Mutating a minibinder against an archaeal dihydroneopterin aldolase/epimerase

The target was an archaeal dihydroneopterin aldolase/epimerase domain-containing protein.

Target sequence: MLNLTTPHLISAISNIGSKEWSTIRLENSIKSIDVGAHDYEKGVEQPVRFDIEVMLNEAKKPKNDDLGEILDYEFLHDAVEKNISSRNSLLETIASNILVEILEPEKVIAVVVCITKLSPEGFDGAFGCTLVRLKPNFLT

Starting binder: DDDDDDVFTIVIYSLRFGDGTRYDLVFFYDEKGNLIELRFGDKRYEFENFRVTPNSDAILAILIALARKIEDS

Co-folded model of the target and the binder:
């Protein structure tokens, strides 16, 4: 489940009111990828979890079921796959690239991309980077 | 006043230990890319005309060091 407990995001969502909008999510998508700035990480795949949530303006819903007008979780899955096909040093580079792609459709008004190293070296736990982007005039 | 456009981007670094203890470092940016607020735990720090791009590698090292200092009671 994407974390919507950030006060600004929770407030923005709760204030949308009667506007027509929806969300789509990619949750707990675990991939084995080559990422990290340390030498011991280069050339070695590690488990990384992707969680994405996208807020869509639905005021102008498509009139037909053309897949070119429908954004769904496959859209999110494909954005992840495209941006992990080669290695990166930093989590925020991957998150930023995914976020830029997901923001391309005009109906997208907010995006959360969360990337978590599930087995970081040197401690028992997880380390994640979450990038949240709101388009201008989000509440209008 | 431009409060409705103050926050454009939020970057959150989260460190969670196996015992469930969690530390979040939260960066709030306006639409021009200025850092306007940083939060860590209950602490909040405001900035004016300040630009910084977070680096997850450096932040991880800092958060681990801070977490270990806090756990040394």
């Amino acid at each position: 489940m994407l974390n919507l407990t950030t006060p600004h995001l929770i407030s923005a969502i709760s204030n949308i009111g009667s506007k027509e909008w929806s969300t789509i999510r990619l949750e707990n998508s675990i991939k084995s990828i080559d990422v990290g700035a340390h030498d011991y990480e280069k050339g070695v795949e590690q488990p990384v979890r992707f969680d994405i949530e996208v807020m869509l303006n639905e005021a102008k819903k498509p009139k037909n079921d053309d897949l070119g007008e429908i954004l769904d979780y496959e859209f999110l899955h494909d954005a992840v796959e495209k941006n992990i096909s080669s290695r990166n040093s930093l989590l925020e580079t991957i998150a930023s690239n995914i976020l830029v792609e997901i923001l391309e459709p005009e109906k997208v008004i907010a995006v959360v991309v969360c990337i978590t190293k599930l087995s970081p070296e040197g401690f028992d736990g997880a380390f994640g980077c979450t990038l949240v982007r709101l388009k201008p005039n989000f509440l209008t | 006043d431009d409060d409705d456009d103050d926050v454009f981007t939020i970057v959150i670094y989260s460190l969670r230990f196996g015992d469930g203890t969690r530390y979040d470092l939260v960066f709030f940016y306006d639409e021009k890319g200025n850092l306007i607020e940083l939060r860590f735990g209950d602490k909040r720090y405001e900035f004016e005309n300040f630009r910084v791009t977070p680096n997850s590698d450096a932040i991880l090292a800092i958060l681990i060091a801070l977490a270990r200092k806090i756990e040394d009671s």

All structures and binding effects described here were computed, and none was measured.

Step 1 tried S14D+L60M on the starting binder, the first template: a probable large impairment. Binder Ser14, in the first strand, had made a backbone hydrogen bond with target Gly128, and Leu60, in the helix, had rested against target Phe123 and Phe127. The variant could not be placed reliably on the target, so there were no new contacts to explain the loss or assign it to either mutation.

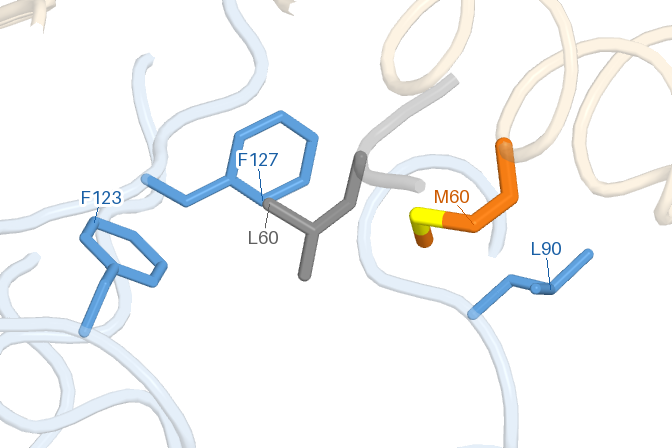
L60M laid onto the earlier pose, with the old side chain gray, the new one orange, and target Leu90, Phe123 and Phe127 blue. Throughout, dashed lines are the polar contacts of just the one model drawn; some don't hold up in repeat predictions, and the text doesn't count them.

Step 2 assessed F8V+S14T; the binder was predicted to outperform the template. In the first strand, Phe8 had lain along target Arg133 through Pro136, whereas Val8 kept only the backbone hydrogen bond to target Leu134. Thr14 preserved the bond to target Gly128. Elsewhere, binder Glu31 reached target Pro136, and Asp57 lost its hydrogen bond to target His38. The contacts did not readily explain the gain, but valine and threonine are beta-branched and may have stabilized the strand. Both mutations were carried into the new template.

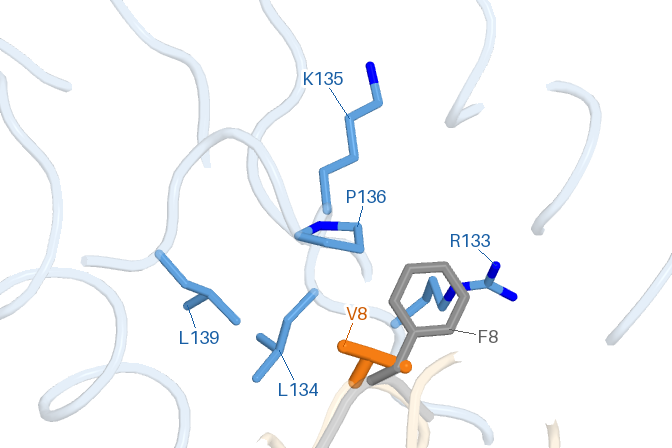
F8V beside target Arg133, Leu134, Lys135 and Pro136.

Versus the template, the T9P+I10Y+S56F variant of step 3 was probably a far weaker binder. In the first strand, Thr9 had grazed the target and Ile10 had contacted target His8 and Val132. In the helix, Ser56 had hydrogen-bonded to target Glu92. No dependable complex emerged. Proline lacks a backbone NH and may have distorted the strand, while phenylalanine could not replace the serine hydroxyl, but neither effect was isolated.

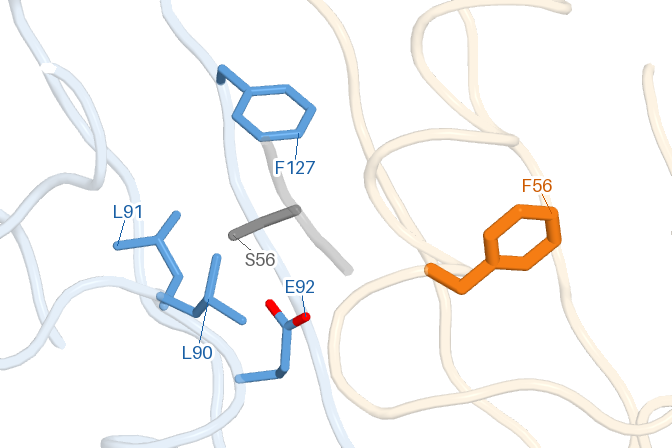
S56F superimposed on the earlier pose, near target Leu90, Leu91, Glu92 and Phe127.

With I10S+R22L+D57E in step 4, predicted binding went down. Ser10 kept the backbone bond to target Val132 but lost the side-chain packing against it and target His8. Leu22, in the second strand, gave up only a marginal contact. Glu57, in the helix, gained contact with target Ala37, a hydrogen bond to His38 and a salt bridge to Lys117, but also approached the target's Glu41. Charge repulsion and lost nonpolar packing may have outweighed those additions.

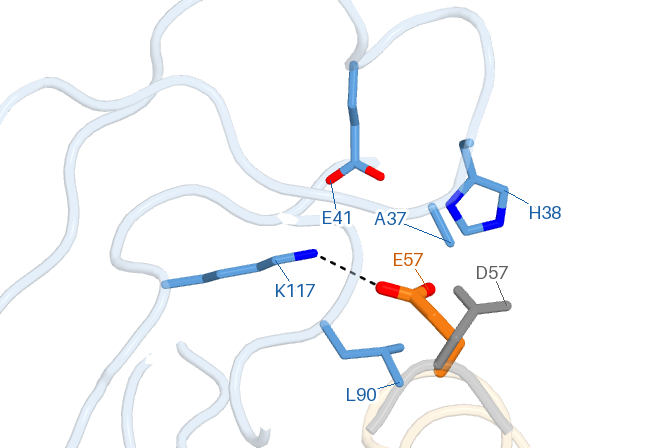
D57E among target Ala37, His38, Glu41 and Lys117.

Step 5 tried R16I+F17Y: a probable impairment. At the end of the first strand, Ile16 retained the backbone bond to target Ala126, and Tyr17 met target Phe123 as Phe17 had. Binder Asp57 regained its bond to target His38, but Leu60 slipped off target Phe123 and Glu31 off target Pro136. The added hydroxyl may have unsettled the nonpolar cluster around Phe123, although removing the arginine could also have mattered.

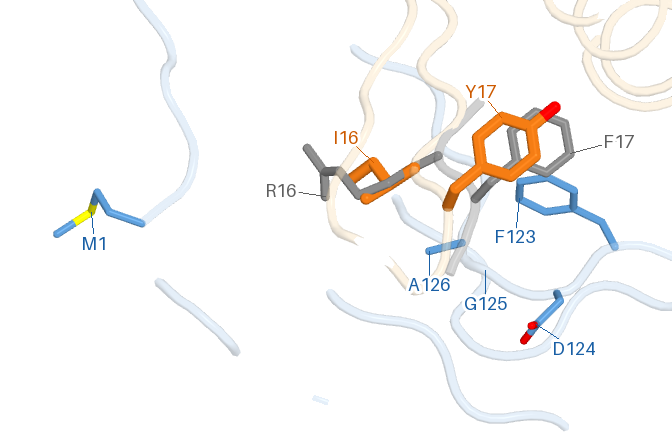
R16I+F17Y alongside target Phe123 through Ala126.

Step 6 assessed I10F+F17N+G18A; the modelled binder underperformed the template. Phe10 reproduced the contacts of Ile10, and Ala18, in the loop after the strand, added packing against target Asp124 while keeping its backbone bond. Asn17, however, only skimmed target Phe123. Binder Leu60 also lost that ring, and Asn55 lost target Leu90. Replacing an aromatic partner of Phe123 with a small polar amide seemed the likeliest cost.

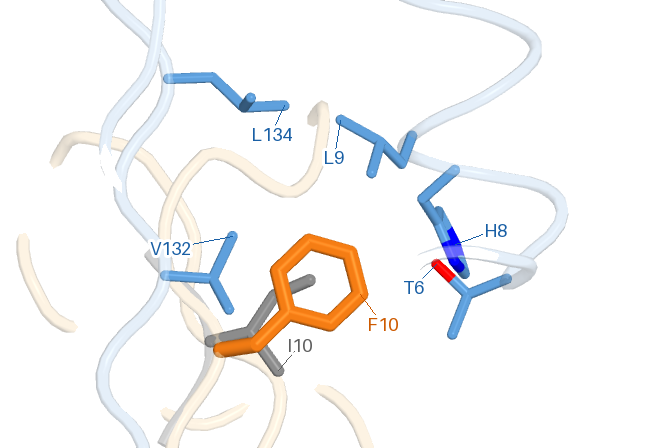
I10F near target His8, Leu9, Val132 and Leu134.

Against the template, the T9E+I64K variant of step 7 was probably about as good a binder. Glu9 lay against target Arg133, which Thr9 had hardly reached. In the helix, Lys64 maintained the contact of Ile64 with target Phe123, presumably through its methylene groups, and Ile59 picked up target Phe127. The added contacts brought no clear benefit, and the template was kept.

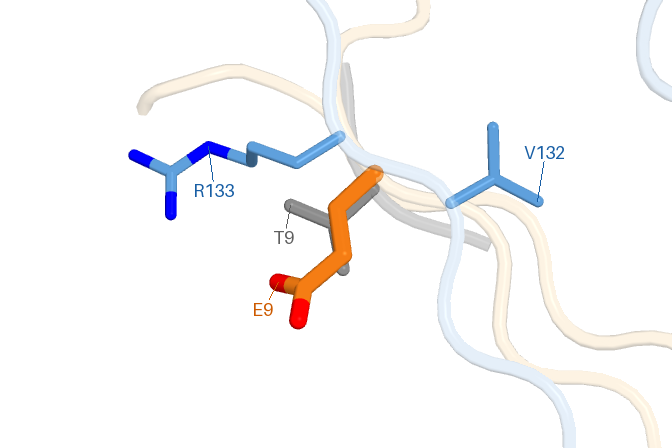
T9E next to target Val132 and Arg133.

When L15K+N55L+L63F was made in step 8, predicted binding fell sharply. Binder Leu15 had reached from the first strand to target Phe123 and Phe127, loop residue Asn55 had touched target Leu90, and helix residue Leu63 had sat at the fringe of Phe127. The variant's position on the target was too uncertain to read contacts from. Burying a lysine charge against the aromatic rings was a plausible cause, though it was not tested alone.

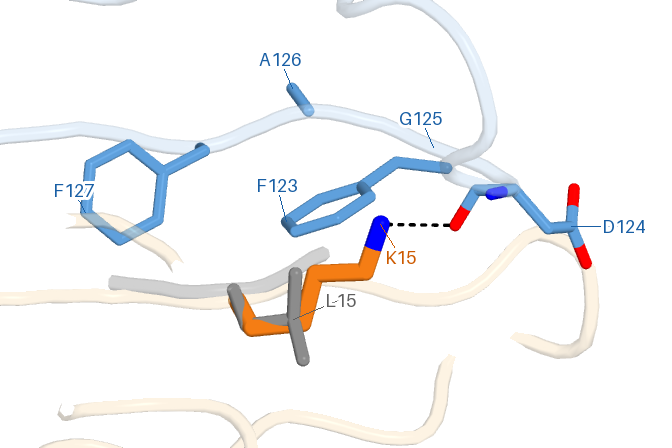
L15K with the target stretch from Phe123 to Phe127.

Step 9 tried I12Q+R22L+S56W: a probable impairment. Gln12, in mid-strand, held the backbone bond to target Thr130 but lost the packing that isoleucine had supplied, and Leu22 again found no lasting partner. Trp56 spread over target Leu91, Glu92, Ile115, Phe127 and Cys129, yet gave up the side-chain hydrogen bond to Glu92. Binder Ile59 gained target Phe127 while Asn55 left target Leu90. The broader contact apparently did not repay these losses.

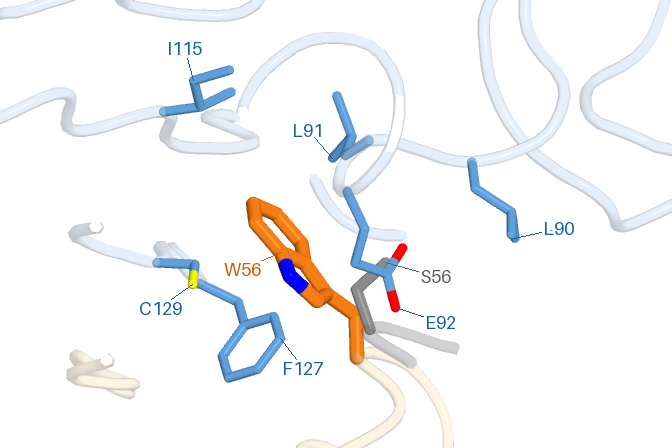
S56W amid target Leu91, Glu92, Ile115, Phe127 and Cys129.

Step 10 assessed V7P+F17L+S56L; the binder was predicted to fall far short of the template. Loop position 7 stayed peripheral as proline. Leu17 no longer reached target Phe123. Leu56 touched target Glu92 and Phe127 but lost the backbone and side-chain hydrogen bonds of serine to Glu92, and neighboring Asn55 parted from target Leu90. Weakening the aromatic cluster and the polar anchor together could account for the size of the drop.

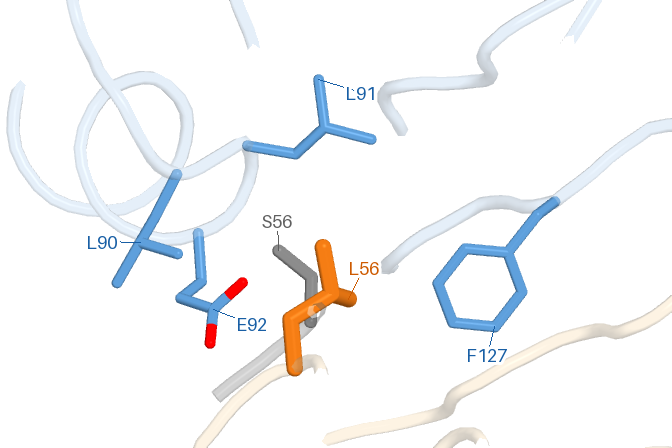
S56L facing target Leu90, Leu91, Glu92 and Phe127.

Versus the template, the F17Y+N55D variant of step 11 was probably the weaker binder. Tyr17 still leaned on target Phe123. Asp55, just before the helix, lost the contact of asparagine with target Leu90 and put a negative charge near target Glu92. Repulsion was a reasonable explanation, but the tyrosine, shared with step 5, may have contributed.

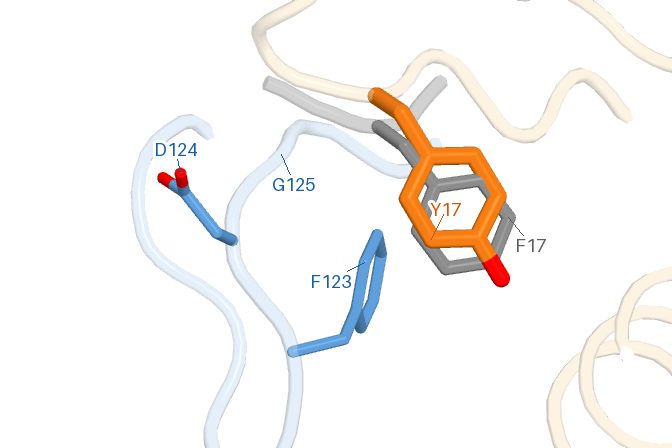
F17Y beside target Phe123, Asp124 and Gly125.

With F17Y+D24Y in step 12, computed binding declined. In the second strand, Asp24 had contacted target Leu4, whereas Tyr24 only brushed target Asn3 and Thr5. Tyr17 kept target Phe123, but binder Leu60 lost it and Glu31 lost target Pro136, as in step 5. Tyr17 had now fared worse with three different partners, which suggested, without proving, a preference for phenylalanine.

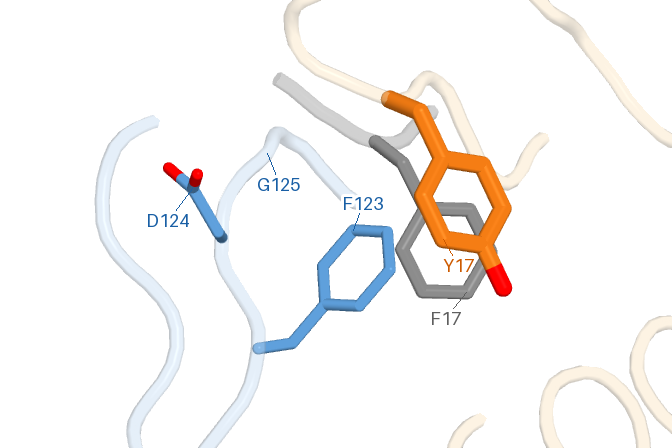
F17Y and the target segment from Phe123 to Gly125.

Step 13 tried E31M+L60F: probably a wash. Met31, in a loop, touched target Pro136 as glutamate had. Phe60 kept target Phe123 and Phe127 and extended to Pro120, while binder Ile59 gained target Phe127 and Asp57 bonded to target His38. The nonpolar patch seemed to have room for a ring, but the pair offered no clear advantage and was not adopted.

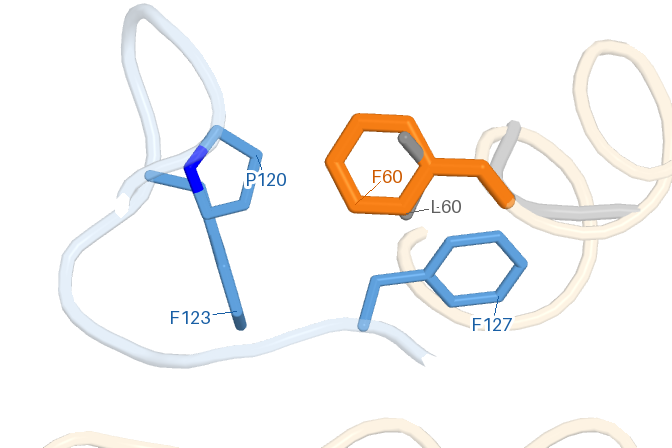
L60F against target Pro120, Phe123 and Phe127.

Step 14 assessed D6E+L60N; the modelled binder underperformed the template by a wide margin. Loop residue 6 remained only loosely near target Leu139. Asn60 kept target Phe127 but lost Phe123, and binder Phe28 came away from target His8. Since D6E was conservative and peripheral, the likelier cause was a polar amide placed where leucine had covered an aromatic surface.

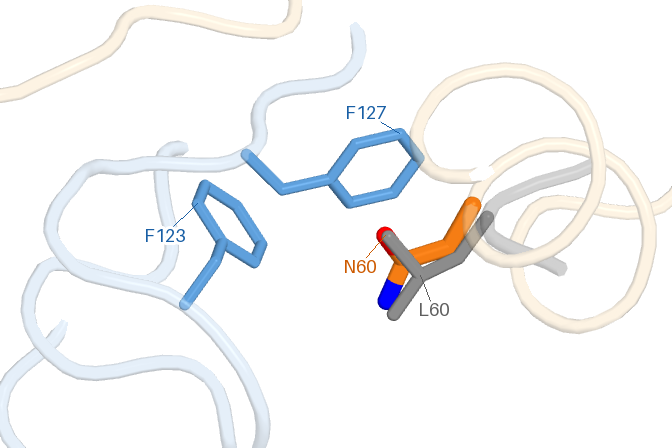
L60N near target Phe123 and Phe127.

Compared with the template, the V8Y+G18N+S56Y variant of step 15 was probably a much weaker binder. Tyr8 added packing against target Arg133 and Pro136, and Asn18 added a hydrogen bond to target Asp124. Tyr56 bonded to target Lys117 but abandoned Glu92, while binder Asn55 and Glu31 lost their contacts. As in steps 9 and 10, a bulky residue at 56 cost hydrogen bonding to target Glu92, which new contacts seemed unable to replace.

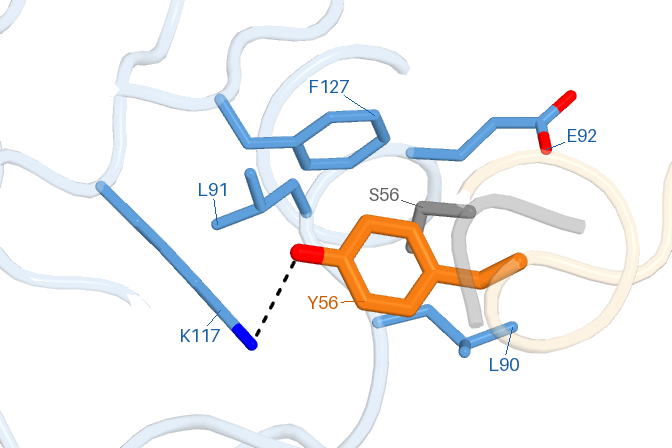
S56Y among target Leu90, Leu91, Glu92, Lys117 and Phe127.

When T9E+L60F+I64K was made in step 16, predicted binding went up. Glu9 formed a salt bridge with target Arg133, an interaction unavailable to threonine. Phe60 added target Pro120 to the Phe123 and Phe127 contacts of leucine, Lys64 stayed against target Phe123, and Ile59 gained target Phe127. Each mutation had appeared in a neutral variant, in step 7 or 13, so small benefits from charge pairing and fuller packing may have added up. This variant became the template.

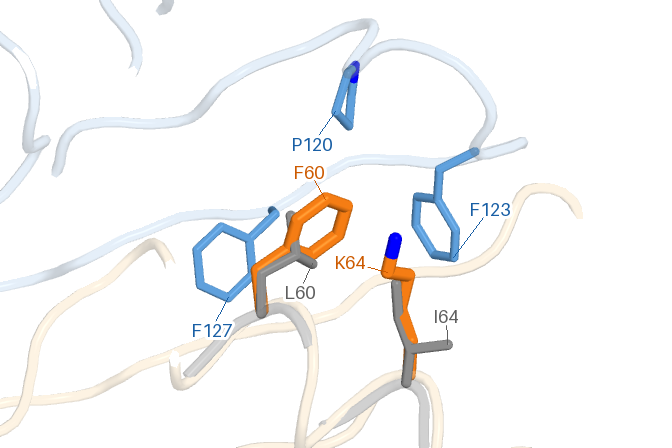
L60F+I64K with target Pro120, Phe123 and Phe127.

Step 17 tried I10T+R39W+F60M on that template: a probable large impairment. Thr10 kept the contacts of isoleucine with target Val132, and Trp39, in the third strand, settled against target Pro7, which arginine had only grazed. Met60 held target Phe127 but lost Pro120 and Phe123. Binder Asp57 gained interactions with target Ala37, His38 and Lys117. Uncovering the nonpolar patch may have dominated, consistent with the poor showing of Met60 in step 1, though that mutation was never tried alone.

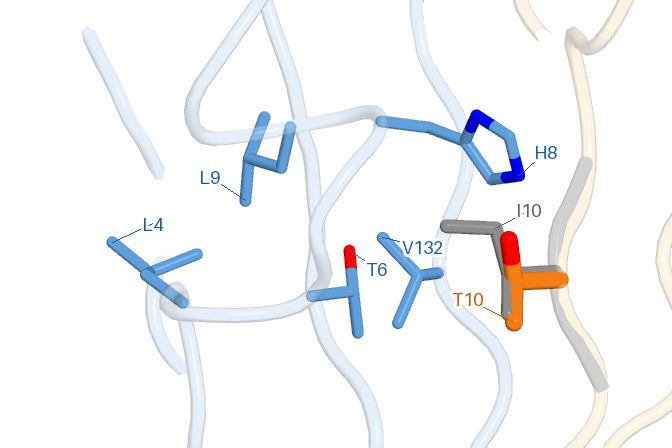
I10T near target Thr6, His8, Leu9 and Val132.

The best design overall came from step 16 and carried F8V+T9E+S14T+L60F+I64K. It was predicted to bind better than the starting design, with a confidently modelled interface.

Final binder: DDDDDDVVEIVIYTLRFGDGTRYDLVFFYDEKGNLIELRFGDKRYEFENFRVTPNSDAIFAILKALARKIEDS

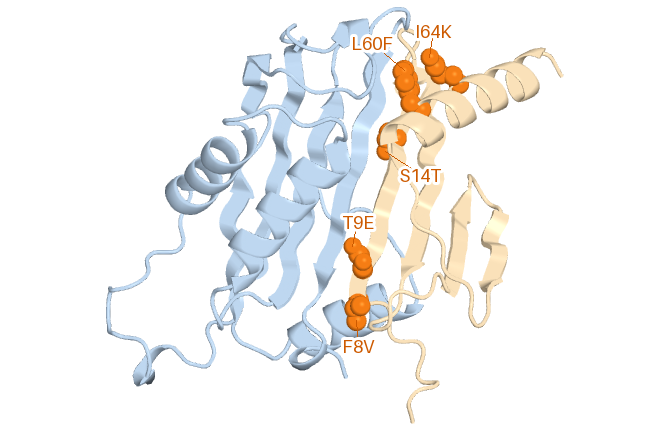
The whole final complex, with the target pale blue, the binder pale orange and the side chains that differ from the start as orange spheres.

The predictions favored a binder whose first strand paired with the target from Leu134 back to Asp124, through backbone hydrogen bonds at the even binder positions from 8 to 18. Beta-branched residues suited this strand: Val8 and Thr14, which arrived together, and nonpolar Ile10 and Ile12. Glu9 complemented target Arg133. The target's Pro120, Phe123 and Phe127 were best covered by large nonpolar side chains, namely binder Leu15, Phe17, Ile59 and Phe60, with leucine also serviceable at 60 and lysine accepted at 64. At the start of the helix, the predictions favored a small, hydrogen-bonding Ser56 against target Glu92 and a neutral Asn55 beside target Leu90.

They disfavored variants with bulk at binder position 56, a negative charge at 55, proline within the first strand, polar residues at 10, 12, 15 or 60, methionine at 60, or any tested replacement of Phe17. Because mutations always came in groups, these preferences remained inferences. Across the steps, preserving the aromatic cluster and the hydrogen bonds to target Glu92 appeared to matter more for predicted binding than adding contacts elsewhere.